# Fitting a minibinder to a bleomycin resistance protein

The site on this bleomycin resistance protein from Pseudomonadota poses a problem of mixed chemistry. A strand runs through a short loop into a helix, placing small nonpolar side chains among long charged ones. A binder must cover the former without stranding the latter away from water or a partner.

Target: MASILDTNHTSFTVSDLDRSIAFFQEVLGFEVTSKAPRAPEVIERVTGIKGARVMIAYVRGPGHSIELIEYSGPDDRTGVRPRACDTGFCHLAYDVTGLDELIEASAVHGVTAEGEIITVDQGPNAGARIVYLRDRDGITFELIEKPA

Starting binder, 75 residues: GKLTDEELKKLINEAYEIVEKFDDEKFEKAKKLMNEEFKEKGYIHNDKQDIFNNILYLTIEKGVKIKELKKFFGV

The two are predicted to dock like this:
Amino acid sequence: MASILDTNHTSFTVSDLDRSIAFFQEVLGFEVTSKAPRAPEVIERVTGIKGARVMIAYVRGPGHSIELIEYSGPDDRTGVRPRACDTGFCHLAYDVTGLDELIEASAVHGVTAEGEIITVDQGPNAGARIVYLRDRDGITFELIEKPA
Amino acid sequence: GKLTDEELKKLINEAYEIVEKFDDEKFEKAKKLMNEEFKEKGYIHNDKQDIFNNILYLTIEKGVKIKELKKFFGV
């Protein structure tokens, strides 16, 4: 019988692995649990991308690990930055404390707000503050500061 | 070059056999040795999967013989 057992990880392709690691580690407080290349022959077969070469890191945060992959081949790679309204867009959402401090620290790493900070007026999350932050690759973080 | 499917499968099996021989003590030694070896490159290996992946990388990409990897890990 086929079934899903657990969430293993979420993965993002990034343009600069060390920059992404630094944000997750230094701002979000995640632990770097691995960082190493993979054999190109294996990566080519898994991805179906001829010429694929990678460096892969894992950062462990609450819930599950984030996999970060920097490709160094093929040469015809492109960057895309889908907007929140574009099909295929996704983001990570985290409950946080110290939202203003996180926003300031994130900006040092080039992870900045796309819109306004909003305050939830009603409901079980009344008083919460919410913001979308986005890195240079288009990876988007929704930070939700619960009321004190 | 490129490996045939059978050649790749053989290397994968050989790499797995190395890691499969690790009890807890050998695993901790292997982790320490591998992280020391790659310290200047900034690589981090934490679990058996990481060590397995790096054995594959070394043999497939860097041409390190399985025999030498067994000697390095004491298996």

All structures and outcomes here come from computation, not measurement. Each mutant is built on the baseline, the best design so far, and compared with it. Swaps always refer to the binder.

## The target's helix and its flanks

The first mutant is K2M+L8A. K2, near the binder's N-terminus, grazes the target's E41, while L8 in helix 1 rests against the target's R45. With these swaps, the baseline is predicted to remain the better binder. M2 finds no lasting partner and A8 hardly reaches R45. Lost cover for the arginine's hydrocarbon stem may contribute, though the swaps are not tested separately.

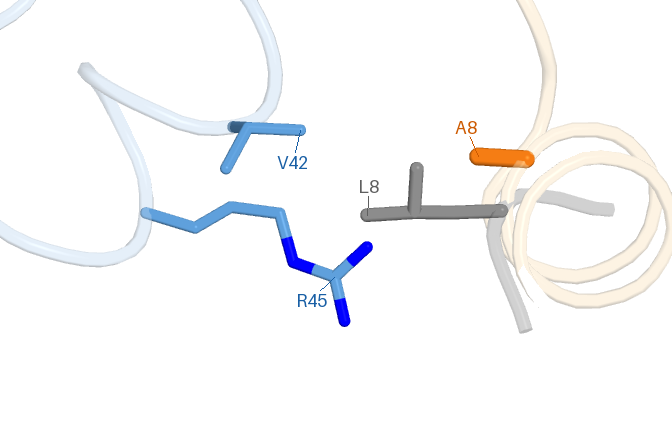
L8A beside the target's V42 and R45, with the old side chain gray, the new one orange and target residues blue. These views use one predicted model apiece and draw its polar contacts as dashes; the text goes by what most predictions agree on, which may be fewer bonds.

In G1Y+I60R, the terminal G1 only brushes the target's E41, and I60 in helix 3 lies against A39 and E41. According to the prediction, the pair makes the binder far worse at holding the target. No reliable pose emerges. Arginine might seem a natural partner for E41, but it may be too long and polar beside A39; the tyrosine could also be responsible.

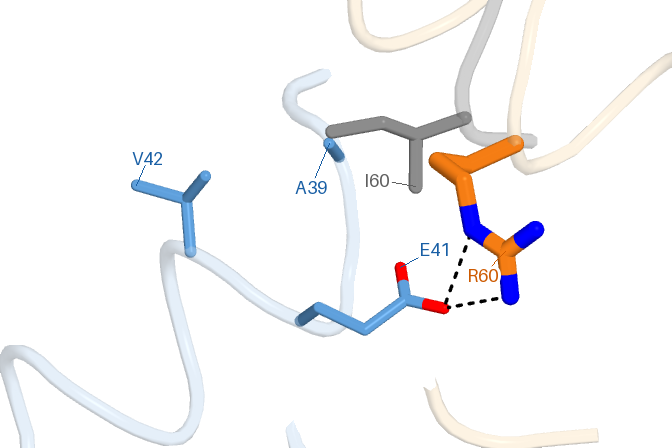
I60R with the target's A39, E41 and V42.

E61Y replaces a helix 3 glutamate that touches the target's P40 and forms a salt bridge with its R53. The computed effect on binding is neutral, so the baseline stays. Y61 lies against A39 and P40, and this nonpolar contact plausibly offsets the lost charge pair.

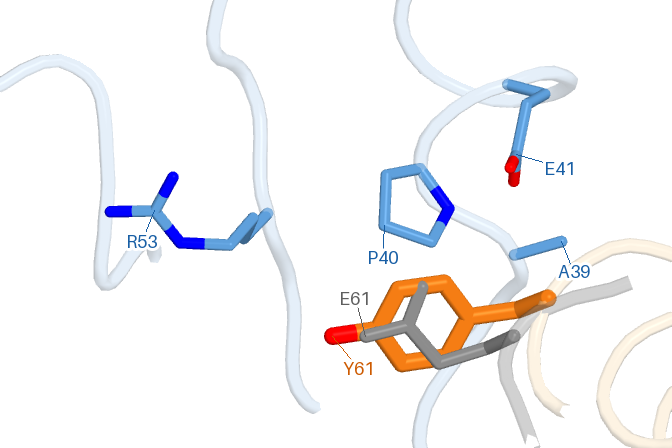
E61Y with the target's A39, P40, E41 and R53.

## The binder's loop and neighboring helices

G42S+N46Y alters loop residues that skim the target's strand, G42 at K35 and N46 at T33. Predicted affinity stands below that of the baseline. S42 still only skims K35, while Y46 settles against T33. The contacts do not explain the loss, although the loop may need a backbone shape that comes easily to glycine.

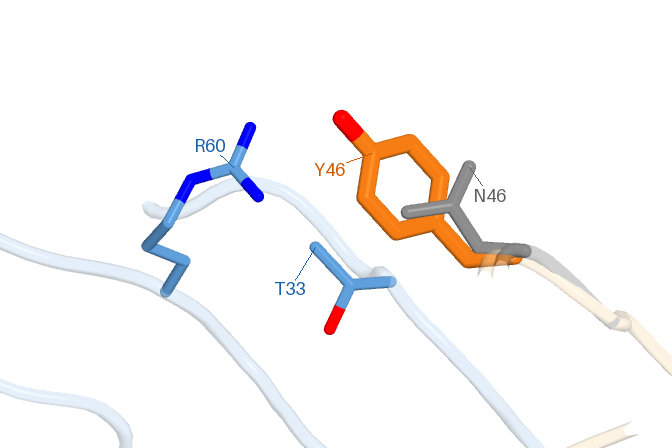
N46Y with the target's T33 and R60.

H45F+I60V combines a loop swap, where H45 just reaches the target's A36, with a shorter side chain where I60 meets A39 and E41. This mutant is predicted to be affinity-enhancing and becomes the baseline. F45 now presses on A36, V60 keeps the isoleucine's partners, and the binder's E61 also reaches A39. A nonpolar ring should suit an alanine methyl better than histidine does, but this mutant alone cannot assign the credit.

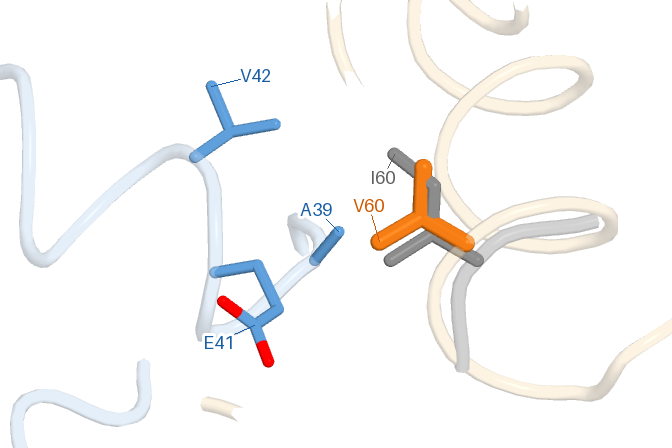
I60V with the target's A39, E41 and V42.

G42I+I44Q returns to the loop. G42 grazes the target's K35, while I44 lies across V32, S34 and K35 and makes a backbone-to-backbone hydrogen bond with K35. With these swaps, the baseline is expected to be by far the better binder. The mutant has no dependable pose. Glutamine may cover V32 poorly, or a branched residue at 42 may distort the loop.

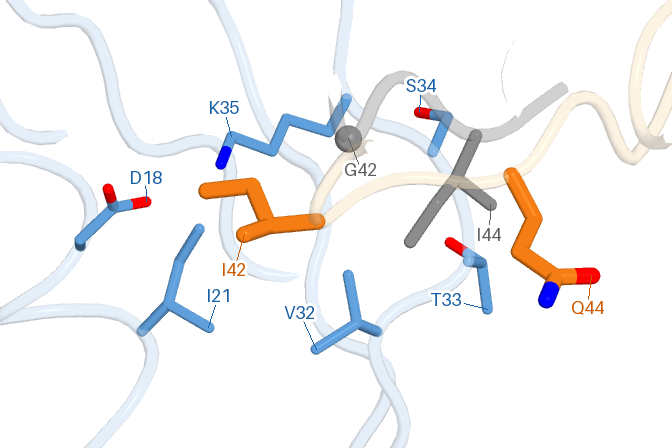
I44Q and G42I overlaid on the baseline's pose, with the target's D18, I21, V32, T33, S34 and K35.

I44L changes only the branching of the side chain over the target's V32, S34 and K35. According to the prediction, the binder is no better or worse at holding the target, and the baseline stays. L44 covers V32, T33 and S34 and keeps the backbone bond, while the binder's Y57 picks up A39. Either aliphatic shape appears to serve.

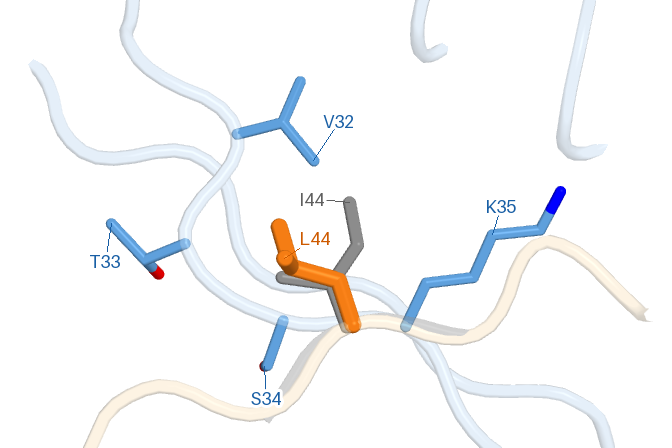
I44L with the target's strand from V32 to K35.

L8Y puts a ring where leucine rests on the target's R45. The modelled effect on binding is neutral, and leucine is retained. Y8 contacts both V42 and R45, so there seems to be room for bulk here, but no clear reward for it.

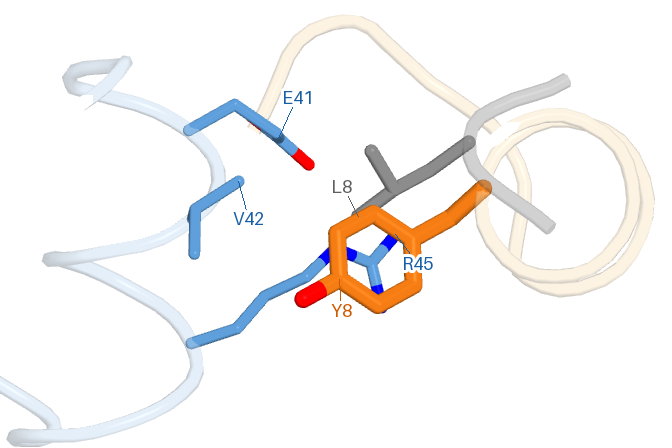
L8Y with the target's E41, V42 and R45.

L8G+Y43V removes that leucine's side chain from the target's R45 and shrinks the loop's Y43, which spans A36, P37 and M55. Predicted affinity falls far below the baseline's, with no trustworthy pose. Both swaps strip away nonpolar surface, and glycine may also loosen helix 1, so either could be responsible.

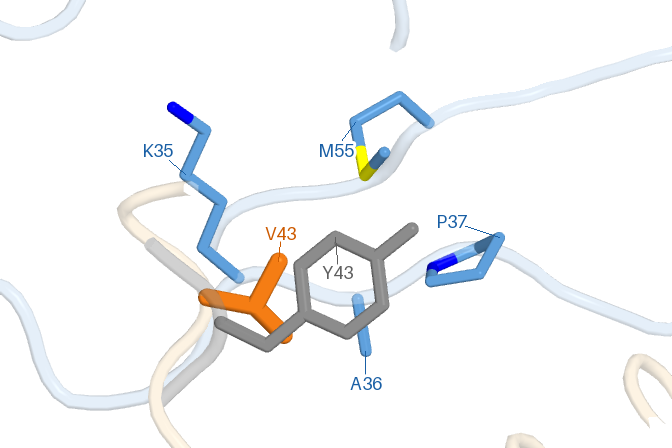
Y43V with the target's K35, A36, P37 and M55.

F45A cuts the ring lying on the target's A36 back to a methyl group. This mutant is predicted to be strongly affinity-lowering. It yields no convincing pose. Because the swap comes alone, the loss points to the ring, which probably covers A36 and may also brace the binder's loop.

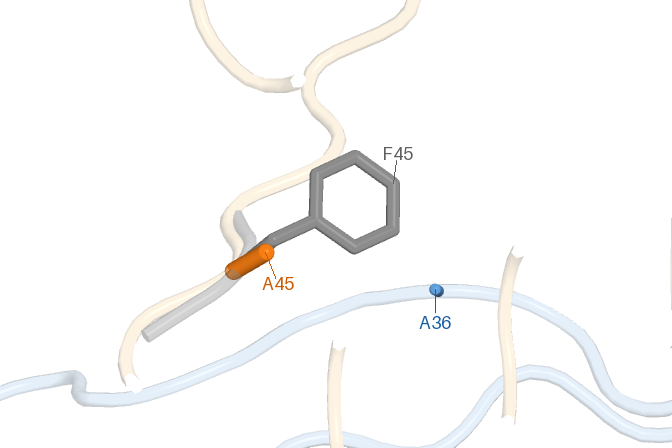
F45A with the target's A36.

## Around the target's P37 and R38

In G1R+N53Y, the backbone of G1 starts out hydrogen-bonded to the target's E41, and N53 in helix 3 leans on R38. The mutant is expected to match the baseline as a binder, and is not adopted. R1 merely brushes E41, while Y53 stays on R38. A mobile terminus may be a poor place from which to hold a salt bridge.

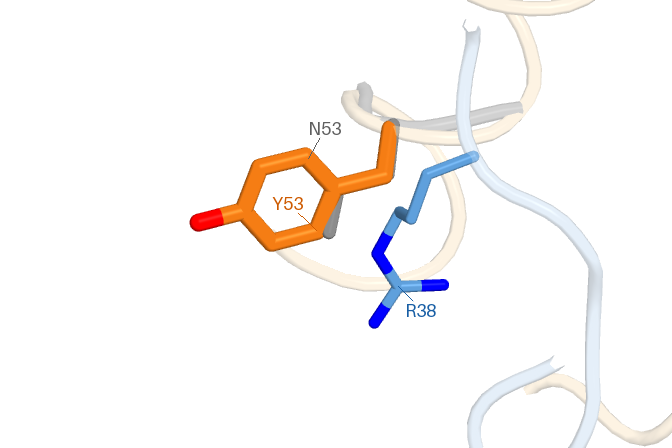
N53Y with the target's R38.

G1K+Y43A changes that same glycine, bonded to the target's E41, and the tyrosine over A36, P37 and M55. According to the prediction, the binder becomes worse at holding the target. K1 has no stable partner and A43 only grazes K35, although the binder's K2 gains a salt bridge with the target's E44. Uncovering the nonpolar patch is the likelier cost, but it is not isolated here.

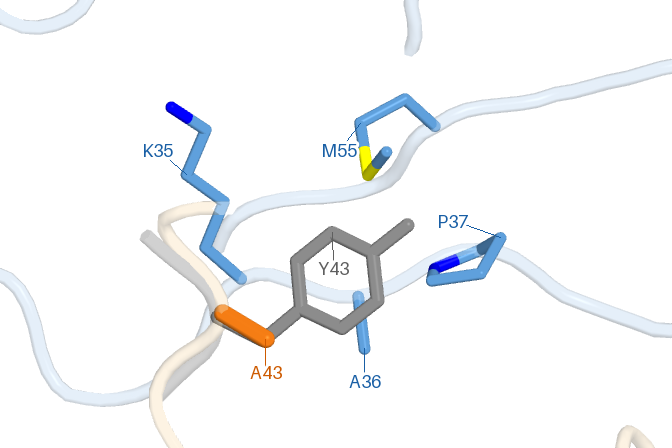
Y43A with the target's K35, A36, P37 and M55.

K41N+N53Q swaps a helix 2 lysine with no regular target contact and lengthens the amide resting on the target's R38. The computed effect is neutral, leaving the baseline unchanged. N41 also stays clear of the target, and Q53 still meets R38. Since asparagine, glutamine and tyrosine all reach it, this contact seems undemanding.

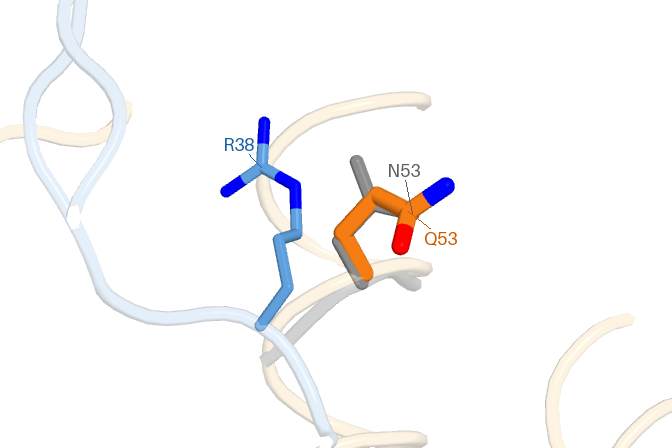
N53Q with the target's R38.

## Along the strand and helix 3

I44R+L56A alters the residue on the target's V32, S34 and K35, along with the helix 3 leucine that meets V42. Predicted affinity stands far below the baseline's, and no pose can be trusted. Arginine brings positive charge near K35, while alanine probably leaves a gap at V42; their shares cannot be separated.

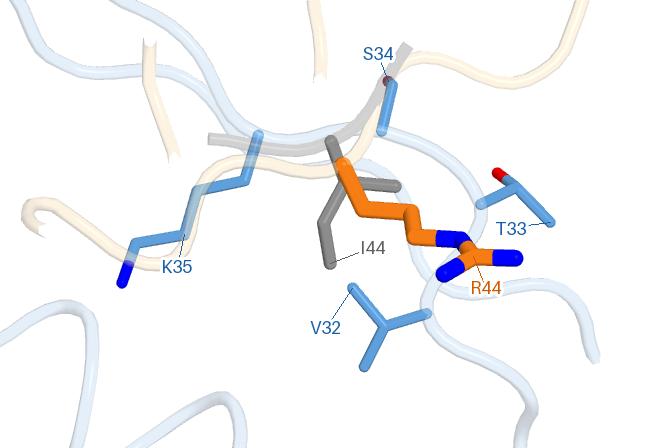
I44R overlaid on the baseline's pose, with the target's V32, T33, S34 and K35.

V60I restores the original residue where valine touches the target's A39 and E41. This mutant is predicted to be affinity-preserving, so valine stays. I60 contacts only A39, and the binder's E61 loses its hold there. With the two residues roughly interchangeable, the earlier gain from H45F+I60V most likely comes from the phenylalanine.

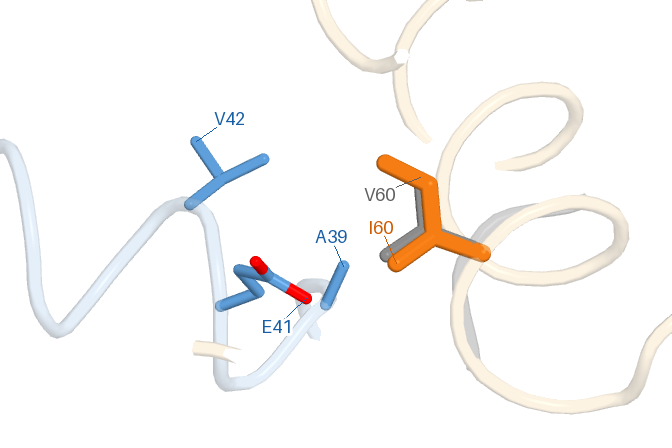
V60I with the target's A39, E41 and V42.

N54M replaces a helix 3 asparagine that makes no consistent contact with the target. The mutant is expected to outperform the baseline as a binder, and takes its place. M54 reaches the target's P37, although the binder's E61 slips off A39. A longer, flexible, nonpolar side chain apparently covers proline surface that the short amide leaves unused.

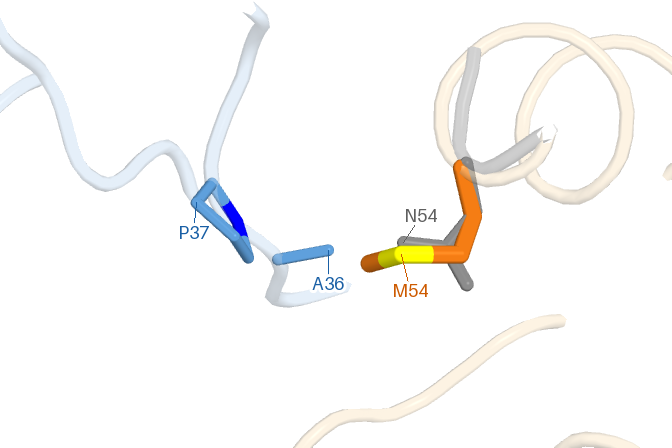
N54M with the target's A36 and P37.

## The patch between the target's A36 and M55

Y43P+E61D replaces the ring on the target's A36, P37 and M55, and shortens the glutamate that touches P40 and pairs with R53. According to the prediction, the binder becomes much worse at holding the target. Its placement is too uncertain to read contacts from. Proline removes the aromatic face and constrains the loop, while aspartate may fall short of R53.

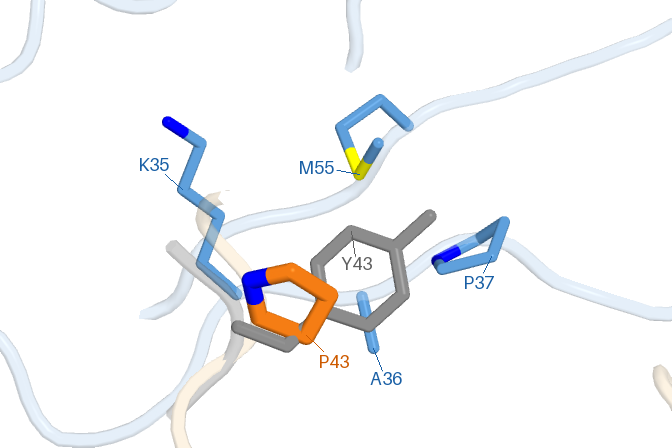
Y43P with the target's K35, A36, P37 and M55.

Y43W+Y57F exchanges aromatics at the loop position over the target's A36, P37 and M55, and at the helix 3 position over P37 and R38. The modelled effect is neutral, and both tyrosines stay. W43 holds P37 and M55, and F57 keeps P37 and R38. Elsewhere, the binder's D50 gains a hydrogen bond to the target's S34, and its E61 regains A39. The rings seem to matter more than the hydroxyls.

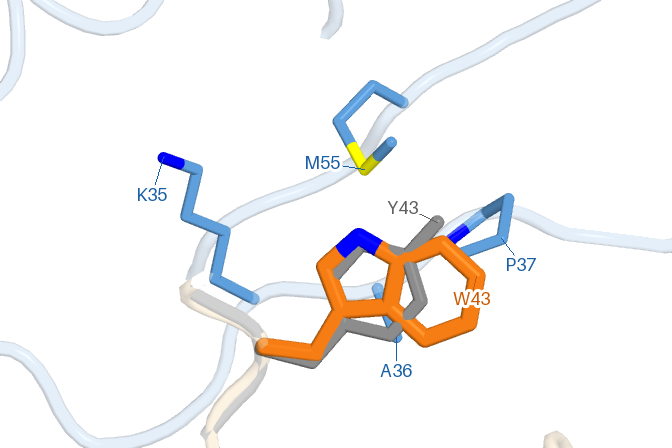
Y43W with the target's K35, A36, P37 and M55.

Y43S keeps a hydroxyl but removes the ring from the target's A36, P37 and M55. Predicted affinity lies far below the baseline's. S43 only skims K35, A36 and P37, and the binder's I44 gaining side-chain contact with K35 does not compensate. This lone swap supports a need for a broad nonpolar face at 43, as the alanine, valine and proline mutants suggest.

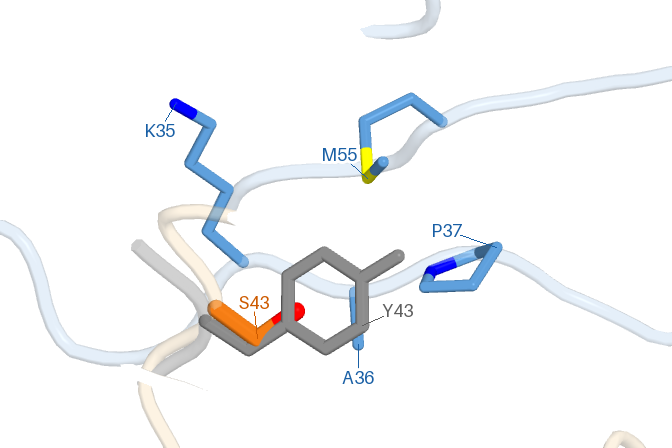
Y43S with the target's K35, A36, P37 and M55.

## What this target wants

The best design carries H45F+N54M+I60V. It is predicted to bind far better than the starting design, with a confidently modelled interface.

Final binder: GKLTDEELKKLINEAYEIVEKFDDEKFEKAKKLMNEEFKEKGYIFNDKQDIFNMILYLTVEKGVKIKELKKFFGV

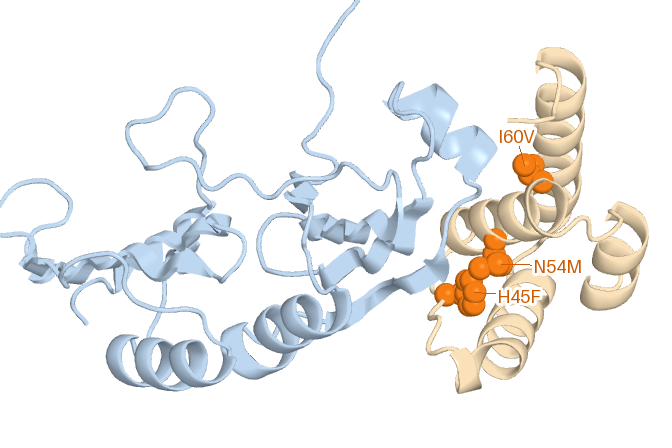
The final complex, with the target pale blue, the binder pale orange and the side chains that differ from the start as orange spheres.

The predictions favor nonpolar cover centered on the target's A36, P37 and M55. On the binder, that means a large aromatic at 43, phenylalanine at 45 and methionine at 54, with an aromatic at 57 over P37 and R38. Isoleucine or leucine suits 44, whose backbone bonds to the target's K35. Toward the target's helix, the favored design has L56 on V42, valine or isoleucine at 60 on A39, and a sizable side chain at 8 against R45.

Charge pairs link the binder's D5 and E61 to the target's R45 and R53, though tyrosine can stand in at 61. Position 53 of the binder is permissive, and no mutant with added positive charge at position 1 shows a predicted gain.

The clearest thing to avoid is shrinking the rings at 43 or 45. With less certainty, because the evidence comes from paired swaps, the predictions also disfavor replacing G42, trimming L8 or L56, and putting long polar or charged side chains at 44 or 60.